The target is the regulatory protein ArsR from Candidatus Moranbacteria, or possibly one domain of it.

Target sequence: MIDLCNFLKIISDKNRLKIICLLGNESLCVCKIFKSLNLSQKLTSHHLGQLKKAGILERKKRGSFAYYNLNKKILKEKSKLLNQLTR

Starting binder, a 72-residue minibinder: PSEEREREAAEFMRSLIEAVESVRDPGYKRRLLEALLRFYETMAEVTKSPRLRRVAEAYVRRVRRALREMAQ

Predicted complex (target, then binder):
């Protein structure tokens, strides 16, 4: 798990934040993501990789395609950590 | 629905500024505030929700004030 400062830096990128907002509670394949955001496939895959490496996204196979969704567990863990810092 | 997503995003944004403002170490707090400033600025730019944009912009002003006060 990354520290809070690095977490904030990762989610502060315009394209990465757009991906996060697009996903919400959805599970989307790479094709849908880059088409919806009007980004190149290469740039989108790069950002998805960074978000996955940081634990912010999960990647799951459904048939022949890879789908991405938000990792709700890490958001919960960051909120819990923040509460501990305030004690 | 859009309303539920807005509520969750607003709650997330509020939890971040509250946690960062409670940090005791000045150096770490400054780094967190600088990172948080970029996050709120980016959220204001990318969100399609007028409400979330207004909330993010308010937090931008709050963080900028906090950074200015720390600089003395």
């Amino acid at each position: 798990m990354i520290d809070l400062c690095n977490f904030l830096k990762i989610i502060s990128d315009k394209n990465r934040l757009k991906i996060i907002c697009l996903l919400g509670n959805e599970s989307l394949c790479v094709c849908k993501i880059f088409k919806s955001l009007n980004l190149s496939q290469k740039l989108t895959s790069h950002h998805l990789g960074q978000l996955k490496k940081a634990g912010i996204l999960e990647r799951k196979k459904r048939g022949s395609f890879a789908y991405y969704n938000l990792n709700k567990k890490i958001l919960k863990e960051k909120s819990k950590l923040l509460n501990q810092l305030t004690r | 629905p859009s309303e539920e997503r807005e509520r969750e995003a607003a709650e997330f944004m509020r939890s971040l500024i509250e946690a960062v403002e409670s940090v005791r170490d000045p150096g770490y707090k400054r780094r967190l505030l600088e990172a948080l400033l970029r996050f709120y600025e980016t959220m204001a730019e990318v969100t399609k929700s007028p409400r979330l944009r207004r909330v993010a912009e308010a937090y931008v002003r709050r963080v900028r004030r906090a950074l200015r006060e720390m600089a003395q």

The site is a largely helical surface where the target's L4, F7, L8, I11 and L17 form a hydrophobic patch, bordered by S12, K14 and K18. The binder covers it with two helices. The first supplies F12 and L16, and the second runs along the patch with L32, A35, L36, F39, T42, M43 and V46. The structures and binding effects below come from a structure prediction model, so they are presumably reasonable guesses, but none is measured. Each mutant is made from, and compared with, the best design so far, called the incumbent.

The first mutant is F12L+S15M. The binder's F12 rests on the target's F7 and I11, while S15 grazes L82. The pair is predicted to diminish binding. Both new side chains settle on the target's L75, which probably fails to compensate for the ring's hold on F7 and I11.

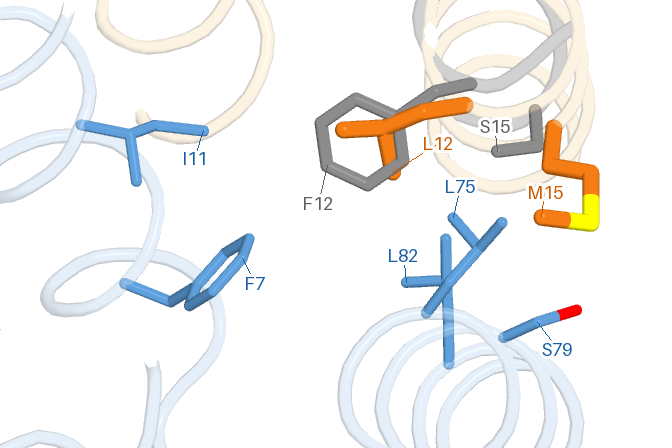
F12L+S15M near the target's F7, I11 and L75, with old side chains gray, new ones orange and target residues blue. In every panel, a dashed line is a polar contact in that particular model; the text counts only contacts that most of the models share.

S22R replaces a first-helix serine that brushes the target's L85 and T86. It is predicted to boost binding and becomes the incumbent. The arginine makes only glancing contact with L82, N83 and T86, so the contacts offer little explanation.

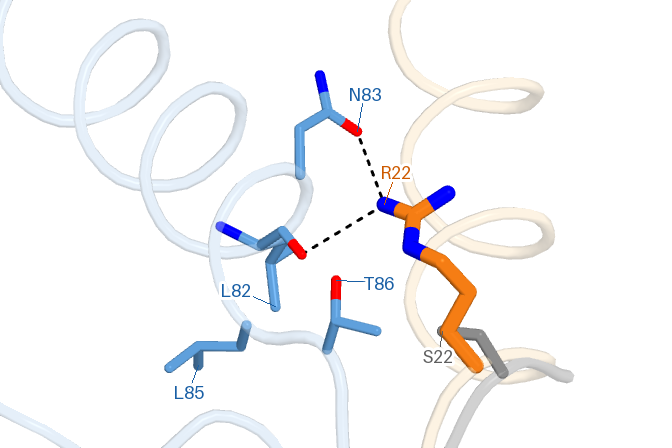
S22R with the target's L82, N83, L85 and T86.

Y28T+F39L alters the second helix. Y28 skims the target's L4 and C5, while F39 lies against I11 and L17 and forms a backbone hydrogen bond with S12. The mutant scores far below the incumbent. T28 meets the target's M1, and L39 keeps I11 and the hydrogen bond but loses L17. The binder's F12, L16 and M43 also lose contacts, suggesting a general loosening.

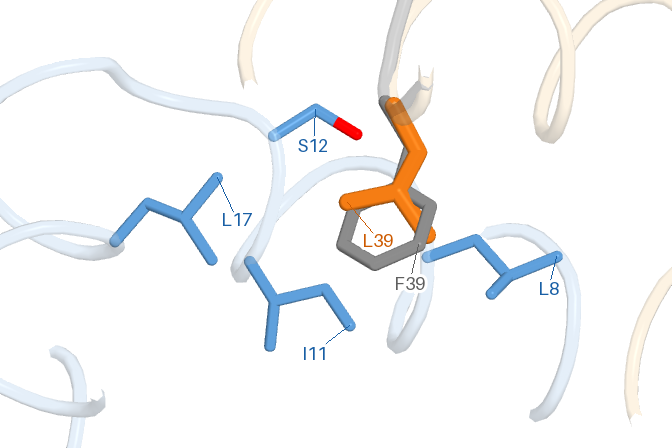
F39L with the target's L8, I11, S12 and L17.

In Y28N+R31I, both original residues lightly touch the target's C5, and Y28 also L4. The change is expected to hurt. N28 lies against M1, and I31 remains marginal. New contacts appear elsewhere, but the binder's L36 leaves the target's L8, perhaps trading central packing for less useful contact at the edges.

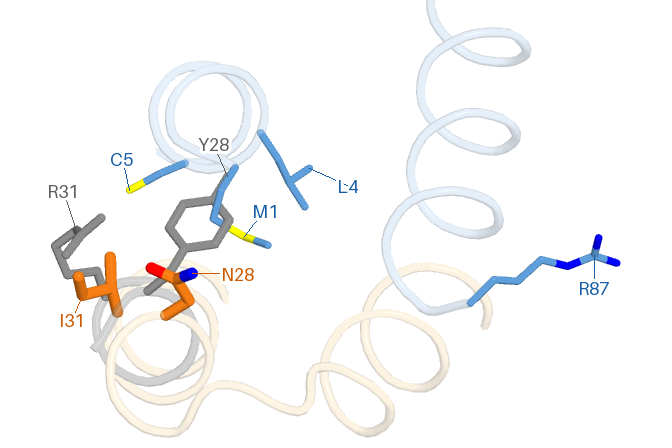
Y28N+R31I with the target's M1, L4 and C5.

L32F+A35I enlarges two binder residues: L32, which sits on the target's L4 and C5, and A35, which sits on L8. It is predicted to be severely damaging. F32 adds M1 and L8, and I35 adds C5 and K9. However, the binder's F12 loses F7, L36 loses L8, and F39 loses its hydrogen bond to S12. The added bulk probably props the helix away from its seat.

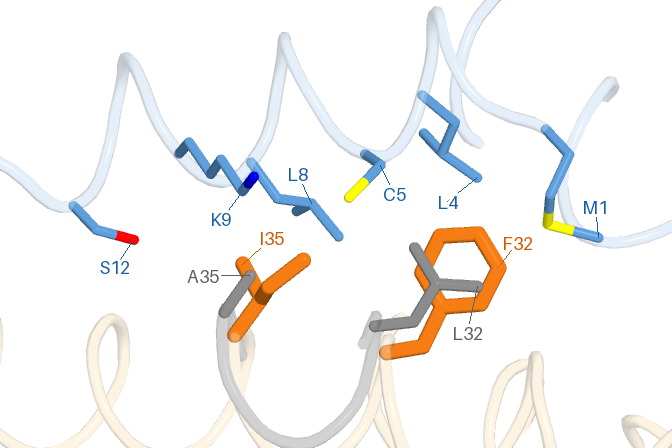
L32F+A35I with the target's L4, C5, L8 and K9.

F39L alone tests the ring that covers the target's I11 and L17. It is predicted to diminish binding. Leucine retains both neighbors and the backbone hydrogen bond, yet the binder's F12 and E45 lose their packing on F7 and K14, respectively. The larger, flatter phenylalanine probably fills this space better.

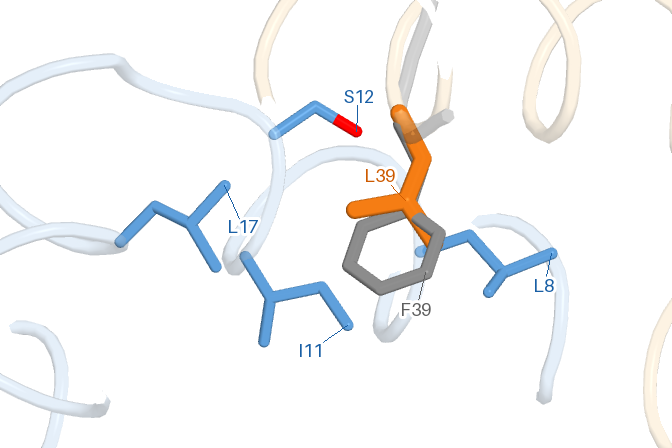
F39L with the target's I11, S12 and L17.

L32Q+M43K puts polar side chains where L32 meets the target's L4 and C5 and where M43 meets L17 and C21. It is expected to hurt badly. Q32 keeps its neighbors and adds a hydrogen bond to the backbone of C5, while K43 keeps only L17. Stripping water from polar groups on a nonpolar surface likely costs more than the new bond repays.

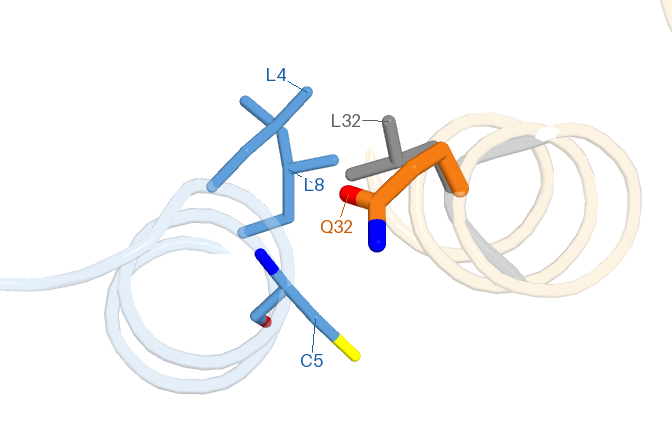
L32Q with the target's L4, C5 and L8.

V23A+F39L changes a binder loop residue with no lasting target contact, together with the ring over I11 and L17. It scores below the incumbent. A23 also stays clear of the target, and L39 keeps the ring's partners. The result resembles F39L alone, so the alanine brings no evident rescue.

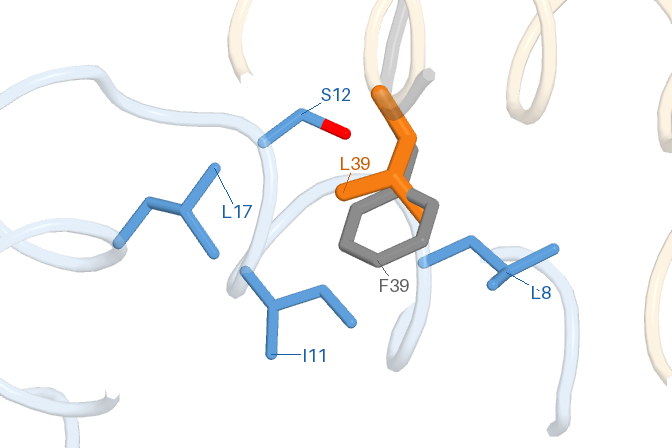
F39L beside the target's L8, I11 and L17.

F12V shortens the binder side chain lying on the target's F7 and I11. The edit is predicted to be damaging. Valine makes no stable contact, although the binder's V23 now meets T86. Hydrophobic character alone seems insufficient at position 12, which also needs reach.

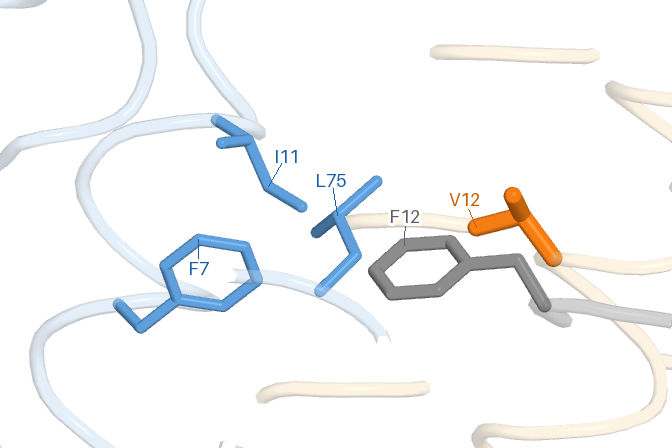
F12V with the target's F7, I11 and L75.

R5E+S15G edits the first helix, where R5 forms a salt bridge with the target's E26 and S15 has no persistent partner. The pair is predicted to be advantageous and is carried forward. E5 lies against the target's G24 and N25 and hydrogen bonds to the backbone of N25, while G15 just brushes N83. This closer fit to the loop may outweigh an exposed salt bridge, although the glycine could also contribute.

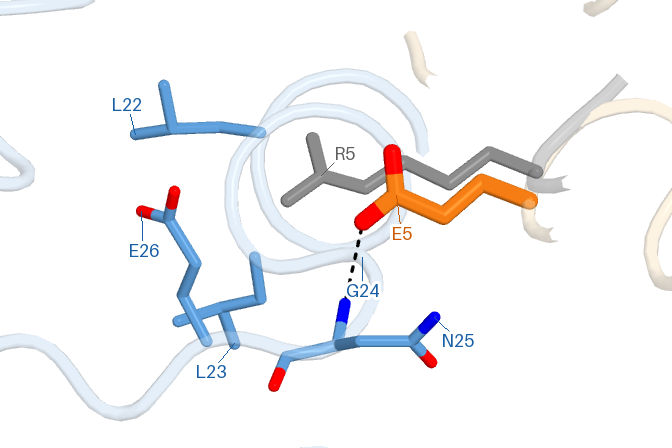
R5E with the target's G24, N25 and E26.

V23E+K48E changes two binder loop residues: V23 grazes the target's T86, and K48 has no regular contact. The mutant scores above the incumbent and replaces it. Neither glutamate holds on to the target. Elsewhere, the binder's E8 gains a hydrogen bond to N25, F12 and L16 reach S79, and A19 leaves L82. The benefit appears indirect, perhaps a reseating of the first helix or a more negative charge facing a lysine-rich target.

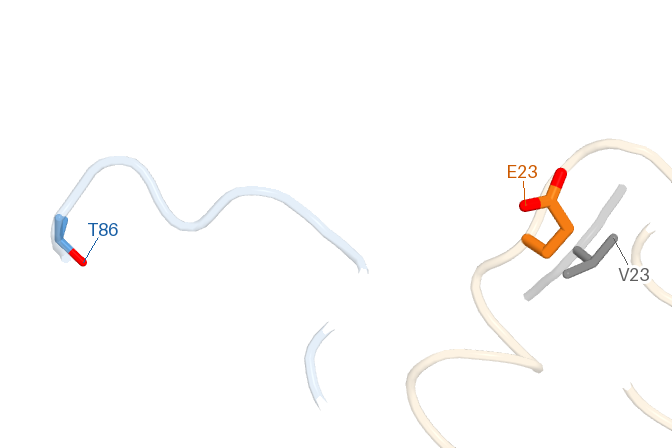
V23E with the target's T86.

Y28R replaces a binder tyrosine that now rests on the target's C5. It is predicted to be tolerated, with no real change, and the incumbent stays. R28 only skims L4, and the binder's R31 no longer lies near the like-charged K9. Lost packing and relieved repulsion may cancel, or both may matter little.

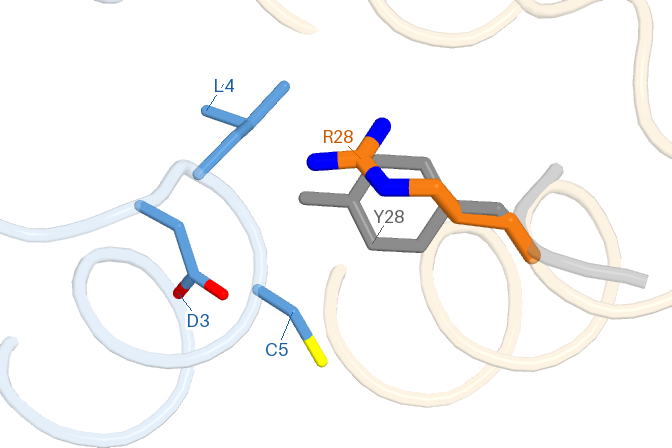
Y28R with the target's D3, L4 and C5.

F12L+R22A trims two first-helix residues. By now F12 contacts the target's F7, I11, L75 and S79, and R22 lies on L82. The pair is predicted to diminish binding sharply. L12 only grazes L75 and S79, A22 loses touch, and the binder's E8 and L16 release N25 and S79. The helix has probably lost its anchoring, though the blame cannot be divided between the edits.

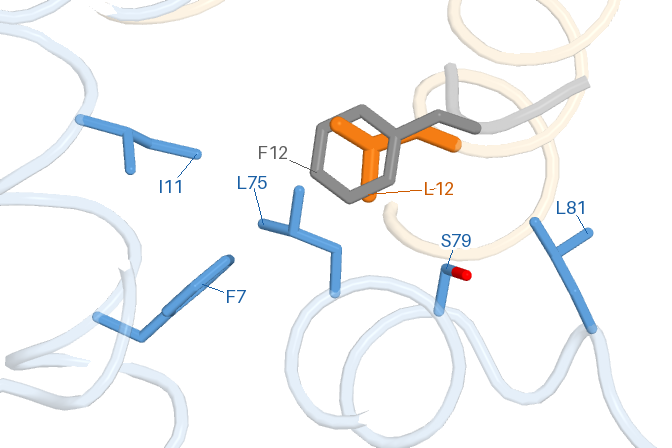
F12L with the target's F7, I11, L75 and S79.

In T42E+M43F, the binder's T42 starts out nestled against the target's S12, K14 and L17, hydrogen bonded to the backbone of S12, while M43 covers L17 and C21. The mutant is expected to hurt. E42 retains only packing on S12 and forms no salt bridge with K14, and F43 loses C21. A compact hydroxyl side chain and a flexible methionine apparently suit this surface better.

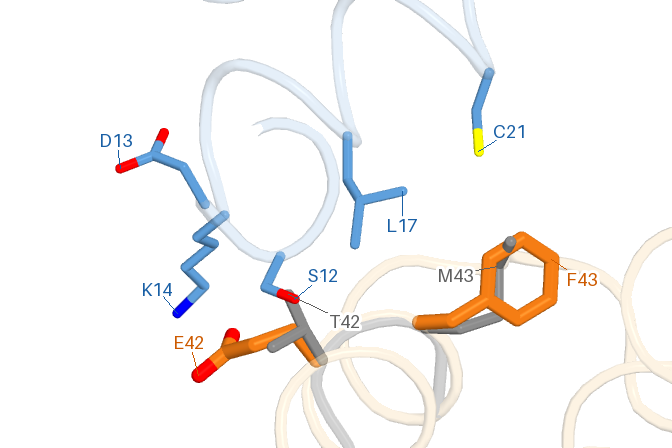
T42E+M43F with the target's S12, K14, L17 and C21.

A19Y+V46L enlarges the binder's A19, which lightly touches the target's K78, S79 and L81, and V46, which fits against K14, L17 and K18. It scores far below the incumbent. The model cannot place this binder reliably, so there are no new contacts to interpret. Crowding at either position is plausible but unproven.

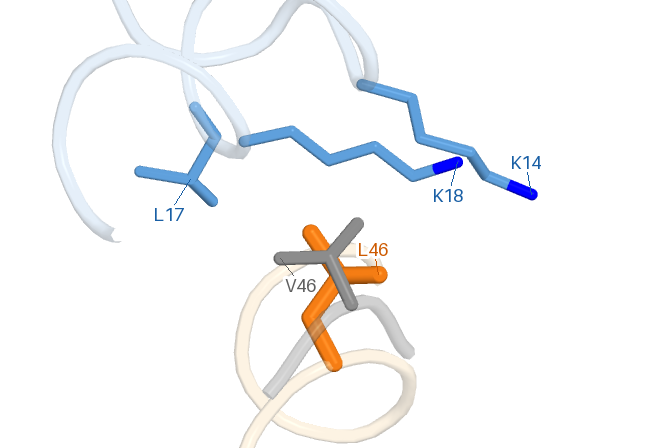
V46L with the target's K14, L17 and K18.

G15I+Y28F changes a binder glycine that skims the target's S79 and the tyrosine on C5. It is predicted to be strongly damaging. I15 meets L82 and N83, F28 shifts to M1, and the binder's E5 and R22 gain hydrogen bonds. But F12 loses I11 and L75, and E8 loses its bond to N25. The isoleucine may lever the first helix out of place, although the edit at 28 could share responsibility.

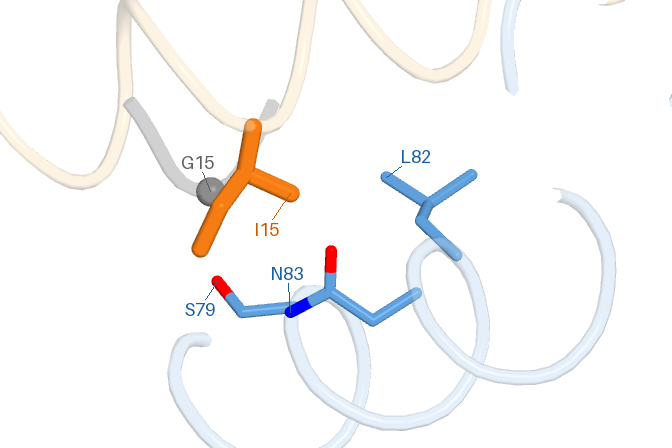
G15I with the target's S79, L82 and N83.

The best design overall carries R5E+S15G+S22R+V23E+K48E. It scores far above the starting binder, and its interface is predicted with confidence.

Final sequence: PSEEEEREAAEFMRGLIEAVERERDPGYKRRLLEALLRFYETMAEVTESPRLRRVAEAYVRRVRRALREMAQ

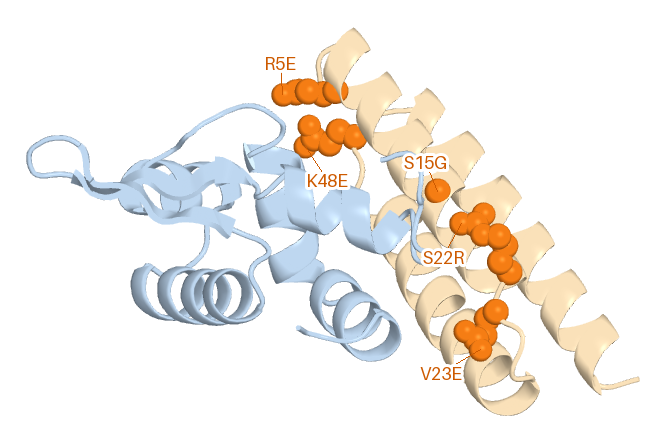
The final complex, with the target pale blue, the binder pale orange and side chains that differ from the start as orange spheres.

The predictions favor a binder that keeps its hydrophobic center intact. The clearest preferences are for phenylalanine at binder position 12, against the target's F7, I11, L75 and S79, and at 39, against I11 and L17. Around them, nonpolar L16, L32, A35 and L36 cover the target's L4, C5 and L8. Farther along, T42 hydrogen bonds to the backbone of S12, M43 and V46 cover L17, and E45 pairs with K14. Support for the side chains at 32, 35, 42, 43 and 46 comes from paired edits, while 16, 36 and 45 are untested.

At the rim, the predictions favor arginine at binder position 22, beside the target's L82, and glutamates at 5 and 8 facing N25, with E8 also pairing with K72. The favored design also has glycine at 15 and acidic loop residues at 23 and 48, while position 28 accepts arginine as well as tyrosine. The changes to avoid are shrinking either phenylalanine and, less certainly, placing polar groups on the hydrophobic patch or adding bulk at 15, 19, 32, 35 or 46. New contacts are expected to be worth little when they displace the central ones.